The target was the carrier domain-containing protein from Actinomycetes.

Target sequence: MADDSEFRNPMDALVVGSVRTLTGNPGIGLDDNFFDVGGNSIVAIRLARTLSEELGTGRDVRVVFRNPVLRDLSEALGGQAAARAESPGRETS

Starting nanobody (VHH), numbered sequentially along the chain: QLQLVESGGGLVQAGGSMRLSCAASRNIEYFTVGWHRQAPGKQRELVAHIVGDVTQYADSVKGRFTISRDNTKNTVYLQMNSLKVEDTAVYYCAARDLMTGEEYWGQGTQVTVSS

In silico complex, binder last:
Amino acid sequence: MADDSEFRNPMDALVVGSVRTLTGNPGIGLDDNFFDVGGNSIVAIRLARTLSEELGTGRDVRVVFRNPVLRDLSEALGGQAAARAESPGRETS
Amino acid sequence: QLQLVESGGGLVQAGGSMRLSCAASRNIEYFTVGWHRQAPGKQRELVAHIVGDVTQYADSVKGRFTISRDNTKNTVYLQMNSLKVEDTAVYYCAARDLMTGEEYWGQGTQVTVSS
Repeated sequence: MADDSEFRNPMDALVVGSVRTLTGNPGIGLDDNFFDVGGNSIVAIRLARTLSEELGTGRDVRVVFRNPVLRDLSEALGGQAAARAESPGRETS
Repeated sequence: QLQLVESGGGLVQAGGSMRLSCAASRNIEYFTVGWHRQAPGKQRELVAHIVGDVTQYADSVKGRFTISRDNTKNTVYLQMNSLKVEDTAVYYCAARDLMTGEEYWGQGTQVTVSS
């Protein structure tokens, strides 16, 4: 199902947009399971690379396998990215 | 369909600070927005980018530069502290549509750090 009104945040858009691009399937939405909509192990590796480049996370394909529903993947990545962004750099609390 | 205009560049002494702004012609919430730089004779390199609230920095600027955005003003900022001569470059604002992958670039603003 298409998508437009259901994105809660940019992470949703990144995940769905990346999967649509990698699979060539523009109908993919947040409630879809990655492996049901054209995903496979090769696409999962490519997805992990894309997400790593955008978010600065490690290229850990296991997050895709652990969270195959795209909404869950987005939530998992948001948590990982937030934890990484809290690393020391500009501010100390 | 998205226009980006950089401002805030100029001349600054080493050790100093400078803030760059990138004004977008429309809402940028669903874009990756970032700063790239190109020094004379060098390839353009990513300096920092932001997706949602998630920031990423080049190793060479970590701890010194901070990217932020204000979606209500359609603006992204780069706060540059502890500037070094090697930070001298043209700085470009760039945005990438998260859904389509389409990229948009500003015209660039010169930052010159004198020793």

All structures and changes in binding described here were predicted by computation, and none was checked by measurement.

## Variant 1: H49Y+V54W

The paired CDR2 edits H49Y+V54W ranked far worse than the starting design, which remained the incumbent. Binder H49 had rested against target E54 and hydrogen-bonded to its backbone, while binder V54 had touched target L55 and A81. The variant could not be placed reliably on the target. Larger aromatic rings may have crowded this patch, but the effects of the two edits could not be separated.

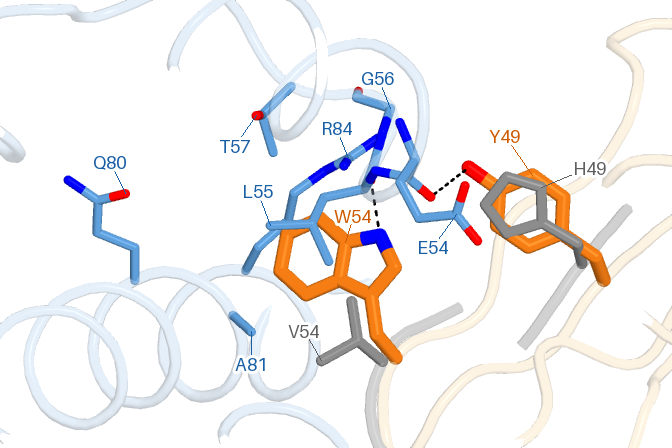
H49Y+V54W near target E54, L55 and A81, with old side chains in gray, new ones in orange and target residues in blue. Throughout, dashed lines are the polar contacts of just the one model drawn; the discussion ignores those that don't recur across predictions.

## Variant 2: Y30S

Y30S, in CDR1, was predicted to weaken binding greatly. The tyrosine had lain across target F7, N9, P10 and A13, where a loop meets a helix, and had hydrogen-bonded to the F7 backbone. No dependable complex emerged with serine. It kept a hydroxyl, but probably lacked the reach and surface to cover this stretch.

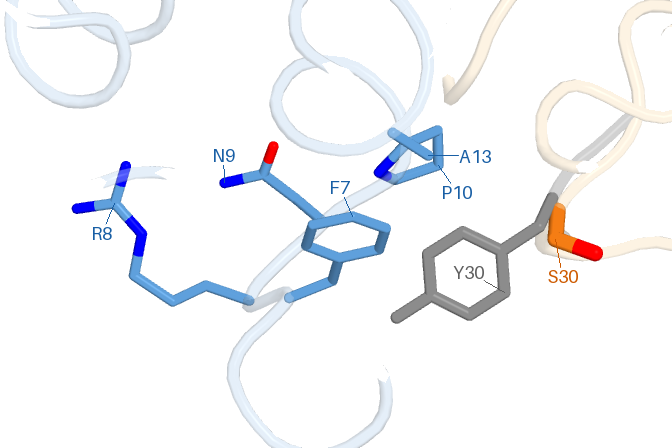
Y30S laid onto the incumbent's pose, beside target F7, N9, P10 and A13.

## Variant 3: Y30E

Y30E made a much poorer predicted binder. Its position on the target was uncertain, so its contacts could not be compared with those of tyrosine. Glutamate is longer than serine, but its negative charge was plausibly a poor match for the nonpolar surfaces of target F7, P10 and A13.

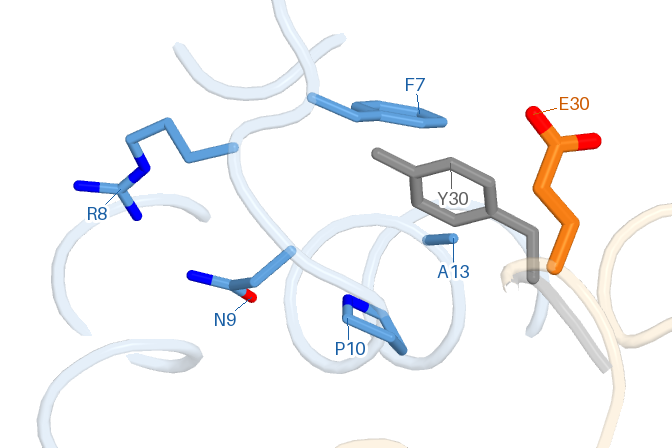
Y30E superimposed on the incumbent's pose, with target F7 through P10 and A13.

## Variant 4: H49I

With H49I in CDR2, the design ranked worse than the incumbent. An isoleucine side chain cannot make the hydrogen bond that histidine had formed with the backbone of target E54. That loss may have contributed, although the variant gave no trustworthy bound structure in which to check.

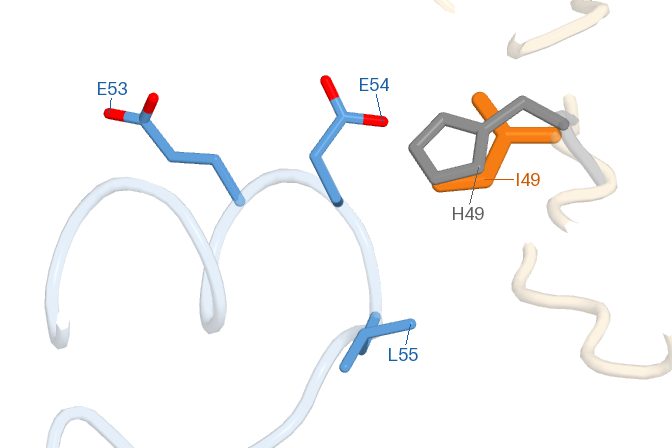
H49I overlaid on the incumbent's pose, next to target E53, E54 and L55.

## Variant 5: G52M+R96Q+L98E

G52M+R96Q+L98E ranked far below the incumbent. In CDR3, R96 had formed a salt bridge with target E54, and L98 had sat against target P10, A13 and L14. G52, in CDR2, had only grazed target P10. The variant's placement was unresolved. Removing a positive charge near target E54 and putting a carboxylate on a hydrophobic patch could both have been costly, but no single edit could be blamed.

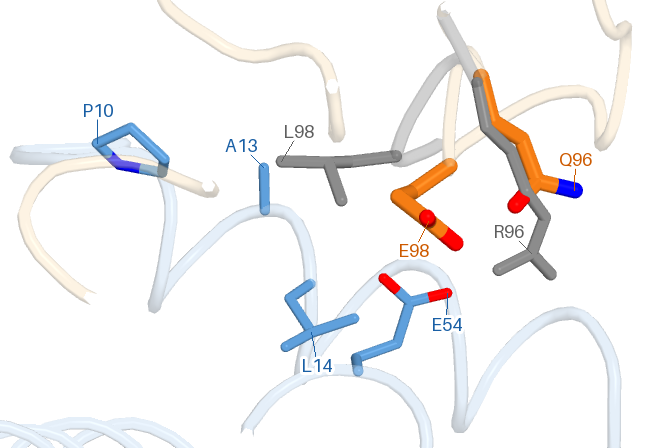
R96Q and L98E laid onto the incumbent's pose, facing target P10, A13, L14 and E54.

## Variant 6: R96K+L98F

R96K+L98F, both in CDR3, was predicted to strengthen binding, and the variant became the incumbent. F98 covered the same target residues as leucine had: P10, A13 and L14. K96 only brushed target E54 in this model, where arginine had made a salt bridge, and binder M99 lost contact with target R20. The broader ring may have filled the hydrophobic patch more fully, though neither edit was tested alone.

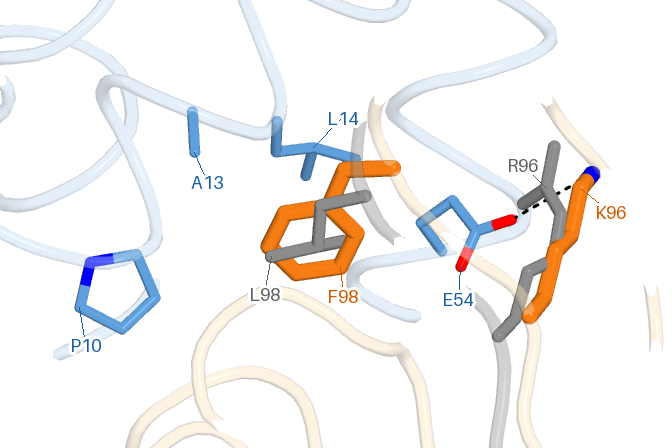
R96K+L98F with target P10, A13, L14 and E54.

## Variant 7: V51R+V54I

Predicted binding fell sharply with V51R+V54I in CDR2. Both binder valines had touched target L55, and V51 had also lain against target E54. No reliable arrangement was found for the variant. A long, charged arginine might have been hard to fit beside the target's leucine, and the extra bulk of isoleucine could also have mattered.

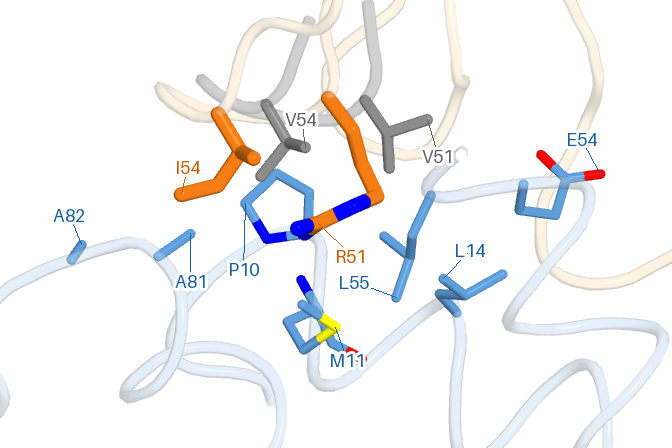
V51R+V54I amid target P10, L14, E54, L55 and A81.

## Variant 8: Q56V

The single CDR2 edit Q56V ranked better and was carried forward. Glutamine had touched target G56 and hydrogen-bonded to its backbone. Valine gave up that bond, stayed against target G56 and added contact with target L55. Nonpolar contact at the end of this helix was apparently worth more than a hydrogen bond for which water could compete.

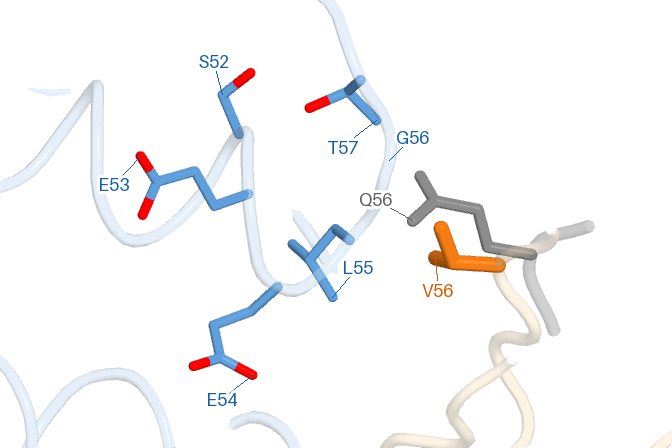
Q56V beside the target stretch from S52 to T57, including L55 and G56.

## Variant 9: F98W

F98W, in CDR3, left predicted binding about the same, so the incumbent kept F98. Tryptophan retained target A13 and L14, let go of P10, and reached G17, S18 and E54. Binder Y30 also recovered its contact with target N9 and its hydrogen bond to the F7 backbone, both absent from the incumbent's model. The contacts did not explain why this wider footprint brought no gain.

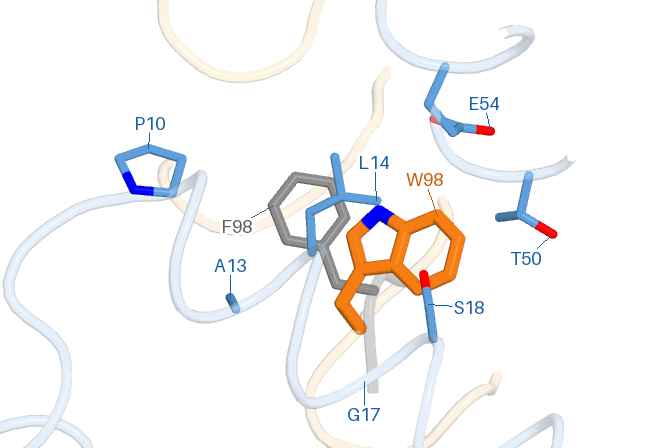
F98W among target P10, A13, L14, G17, S18 and E54.

## Variant 10: T32A+D53S

T32A+D53S was a far poorer predicted binder than the incumbent. T32, in CDR1, had touched target E54 and hydrogen-bonded to it, whereas D53, in CDR2, had no consistent partner on the target. The variant could not be positioned with confidence. Loss of the threonine hydroxyl was a plausible cause, but D53S might also have altered the shape of its loop.

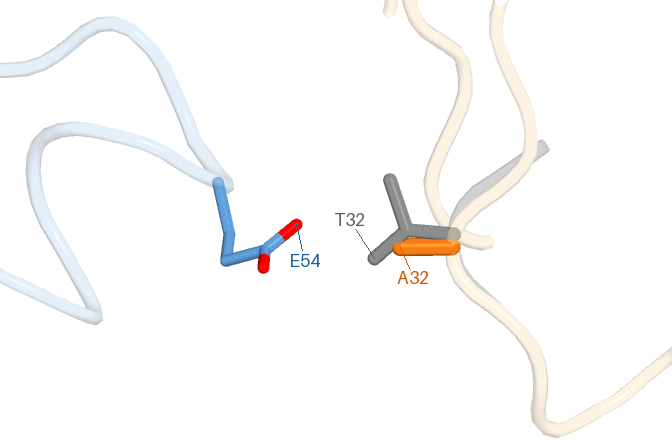
T32A opposite target E54.

## Variant 11: Y30F+F98R+G101A

Together, Y30F+F98R+G101A ranked far worse. Binder F30 met target R8, N9 and P10, losing the contacts tyrosine had made with F7 and A13. Binder R98 kept target A13 and L14 and formed a salt bridge with E54, but left P10. A101, in CDR3, only skimmed target T21, as glycine had. Elsewhere, binder V51 gained target L14, and binder T32 fitted less closely against target E54. The new salt bridge evidently did not offset the other changes, perhaps partly because it brought charge onto a hydrophobic patch.

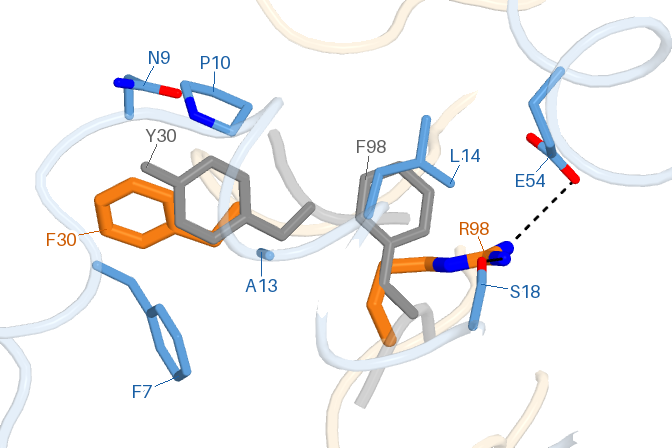
Y30F and F98R with target F7, N9, P10, A13, L14 and E54.

## Variant 12: Y30R

Y30R ranked about level with the incumbent and was not adopted. Arginine preserved the contacts with target F7 and A13, exchanged P10 for R8, and hydrogen-bonded to the backbone of D4. Binder T32 lost its hold on target E54, binder F98 moved from target P10 to E54, and binder V51 picked up target P10 and L55. Arginine's long side chain may have let it stand in for tyrosine where serine and glutamate could not.

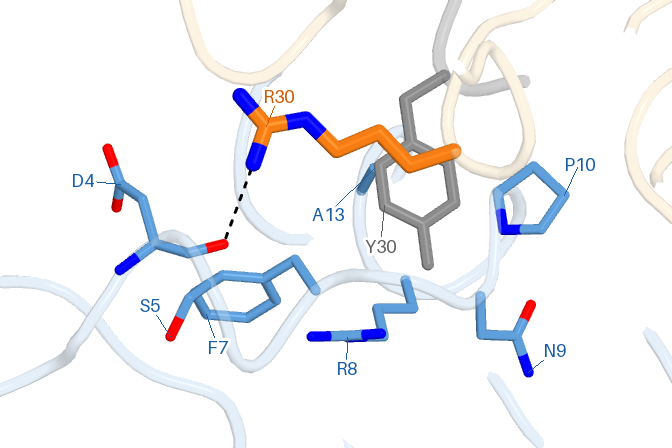
Y30R alongside target D4, F7, R8, P10 and A13.

## Variant 13: E29D+V56E+K96R

E29D+V56E+K96R was predicted to weaken binding severely. In the incumbent's model, E29 in CDR1 had hardly met target P10, binder V56 had rested on target L55 and G56, and binder K96 had formed a salt bridge with target E54. The variant yielded no credible complex. E29D and K96R conserved charge, so the likeliest cause was V56E, which put an acid on a nonpolar contact near the target's glutamates. That edit was not isolated, however.

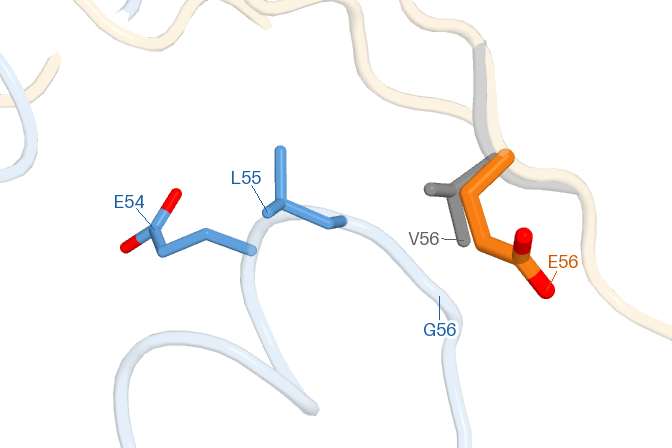
V56E superimposed on the incumbent's pose, near target E54, L55 and G56.

## Variant 14: V54T

The ranking hardly moved with V54T in CDR2, and valine was retained. Threonine touched target L55 just as valine had. The two have similar branched shapes, which suggested that this site could accept a hydroxyl when the size stayed the same.

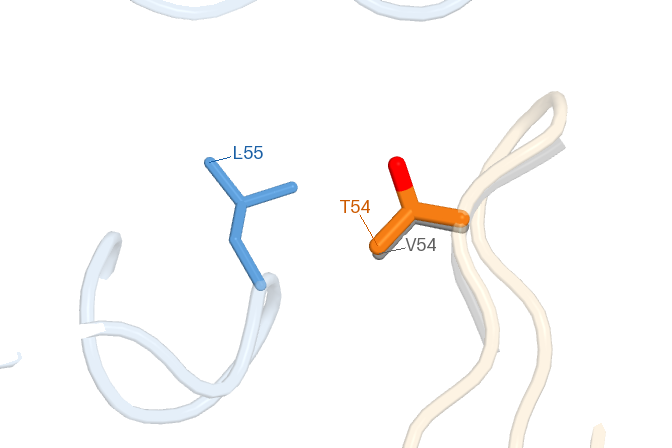
V54T next to target L55.

## Variant 15: E29Q+Y30R+F98W

E29Q+Y30R+F98W gave a poorer predicted binder. The nanobody shifted on the target, bringing its Q29 against target R8. Binder R30 touched target F7 and R8, hydrogen-bonded to the D4 backbone and made a main-chain hydrogen bond with R8, but lost P10 and A13. Binder W98 covered target A13, L14, T50 and E54, and binder V51 gained target P10 and L55.

Binder T32 also parted from target E54, but that had happened with Y30R alone at no net cost. Since Y30R and F98W had each been neutral, the decline presumably came from E29Q or from the combination.

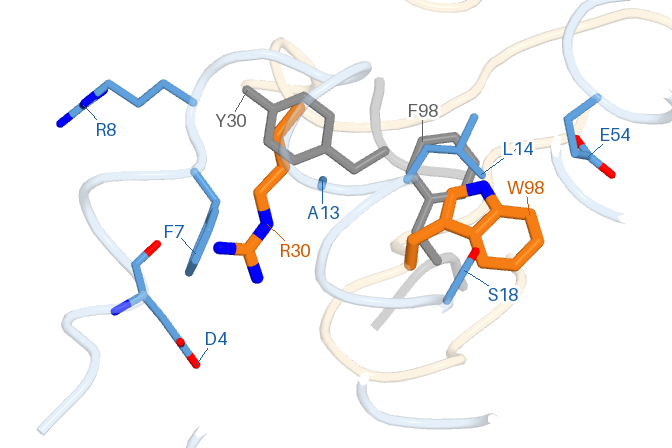
Y30R and F98W with target D4, F7, R8, A13, L14 and E54.

## Variant 16: Y30T

Y30T ranked far worse than the incumbent. Threonine reached only target R8, where tyrosine had spanned F7, P10 and A13. The surrounding changes matched those seen with Y30R: binder T32 lost target E54, binder F98 traded target P10 for E54, and binder V51 gained target P10 and L55. The gap between the two variants therefore probably arose at position 30 itself, where threonine was too short to keep target F7 and A13.

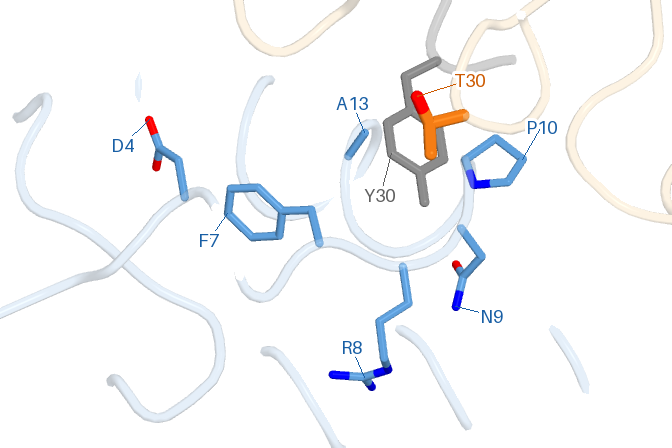
Y30T beside target F7, R8, P10 and A13.

## Variant 17: E29Y+F98W+T100H

E29Y+F98W+T100H was a better predicted binder and replaced the incumbent. The nanobody settled in a shifted position, with Y29 lying against target P10, which glutamate had scarcely reached. Binder W98 left P10 and spread over target A13, L14, G17, S18, T50 and E54. H100, in CDR3, had no persistent contact, whereas threonine had grazed target T21. Binder Y30 regained target N9 and the hydrogen bond to the F7 backbone, while binder T32 kept only its hydrogen bond to target E54.

Because F98W alone had been neutral, one reading was that Y29 covered the proline that tryptophan had vacated. A contribution from T100H could not be excluded.

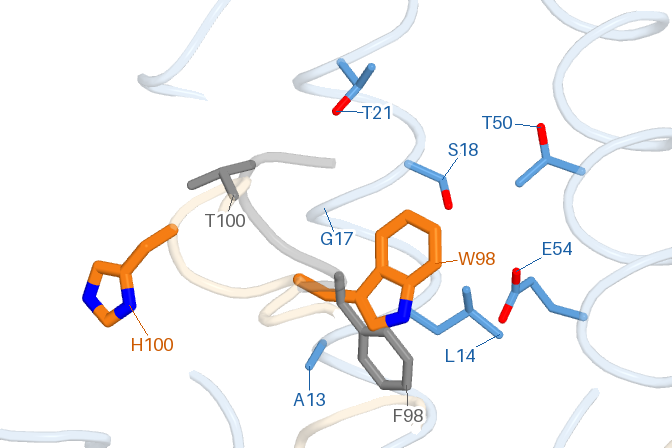
F98W and T100H near target A13, L14, G17, S18, T21, T50 and E54.

## Variant 18: T32S+G52E+V56Q

A large drop in predicted binding followed T32S+G52E+V56Q. Binder S32 still hydrogen-bonded to target E54, and binder E52 pressed against target P10, which glycine had only brushed. Binder Q56 hydrogen-bonded to the backbone of target E53 and E54 and kept G56, but lost L55. The hydrogen bond from binder H49 moved from the backbone of target E54 to its side chain. Reversing the favorable Q56V edit probably contributed, as might placing a charge against proline, but the share of each edit was unknown.

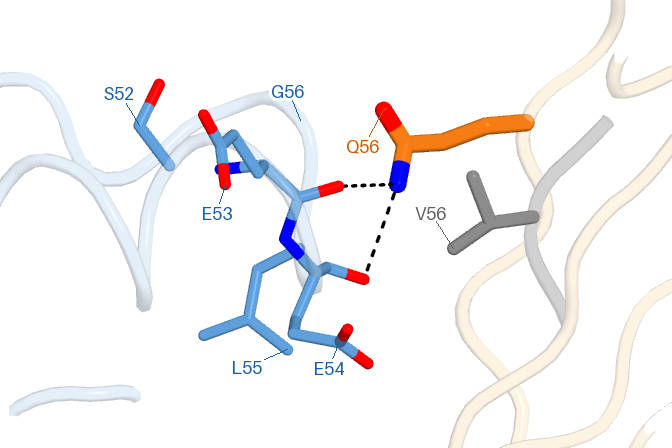
V56Q along target E53, E54, L55 and G56.

## Variant 19: H49K

H49K, in CDR2, ranked worse, and the incumbent stood. Lysine stayed against target E54 and formed a salt bridge with it, while its hydrogen bond to the target backbone went to E53 instead of E54. Binder T32 lost its own hydrogen bond to target E54. The charge pair seemed not to compensate for disturbing the way histidine and threonine had jointly held that residue.

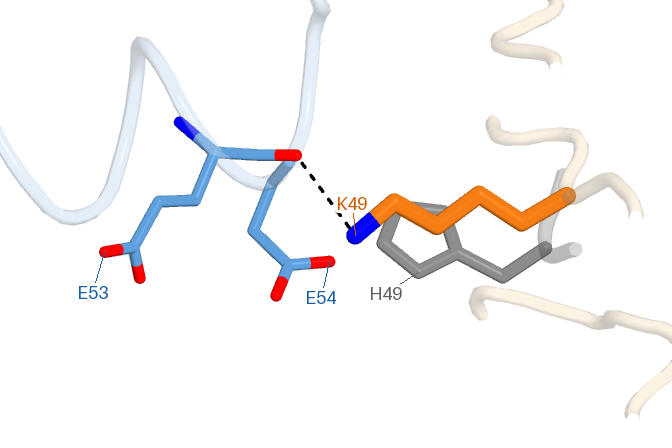
H49K with target E53 and E54.

## The best design and what the predictions favored

The best design overall was variant 17, which carried E29Y+Q56V+R96K+L98W+T100H relative to the start and ranked far better than it. Its interface was predicted with moderate confidence.

Final sequence: QLQLVESGGGLVQAGGSMRLSCAASRNIYYFTVGWHRQAPGKQRELVAHIVGDVTVYADSVKGRFTISRDNTKNTVYLQMNSLKVEDTAVYYCAAKDWMHGEEYWGQGTQVTVSS

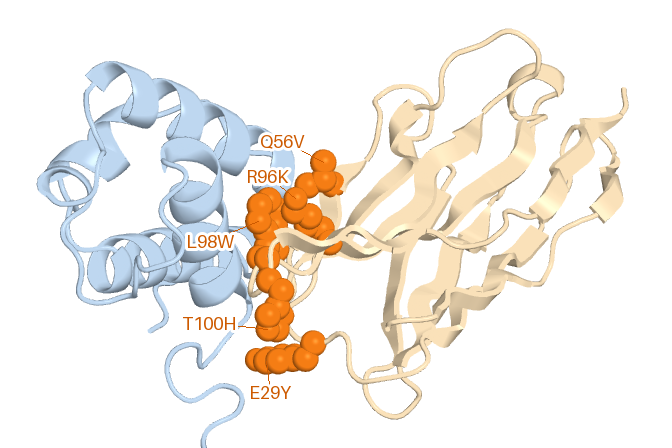
The whole final complex, with the target in pale blue, the binder in pale orange and the side chains that differ from the start as orange spheres.

The predictions favored large aromatic side chains over the target surface around F7, P10, A13 and L14. Binder position 30 needed reach: tyrosine lay along the target loop and bonded to its backbone, and arginine did about as well. Position 98 suited phenylalanine or tryptophan, with tryptophan ranking best in the company of Y29, which covered target P10, and H100. Binder M99, never edited, touched target D4 and F7 in the final model and made a backbone hydrogen bond to R20.

Around target E54, the favored arrangement was hydrogen bonding from binder T32 to the side chain and from binder H49 to the backbone. Every incumbent also kept a positive residue at binder position 96. Beside target L55 and G56, compact branched side chains ranked best: valine at binder position 56, and valine or threonine at 54.

The predictions argued against short or acidic residues at position 30, and against isoleucine or lysine at 49. On the weaker evidence of combined edits, they also disfavored charge at 51, 52, 56 or 98, extra bulk at 54, and loss of the hydroxyl at 32. An added salt bridge or hydrogen bond did not ensure better predicted binding, and the higher-ranked designs covered the target's nonpolar patches while keeping polar partners for its E54.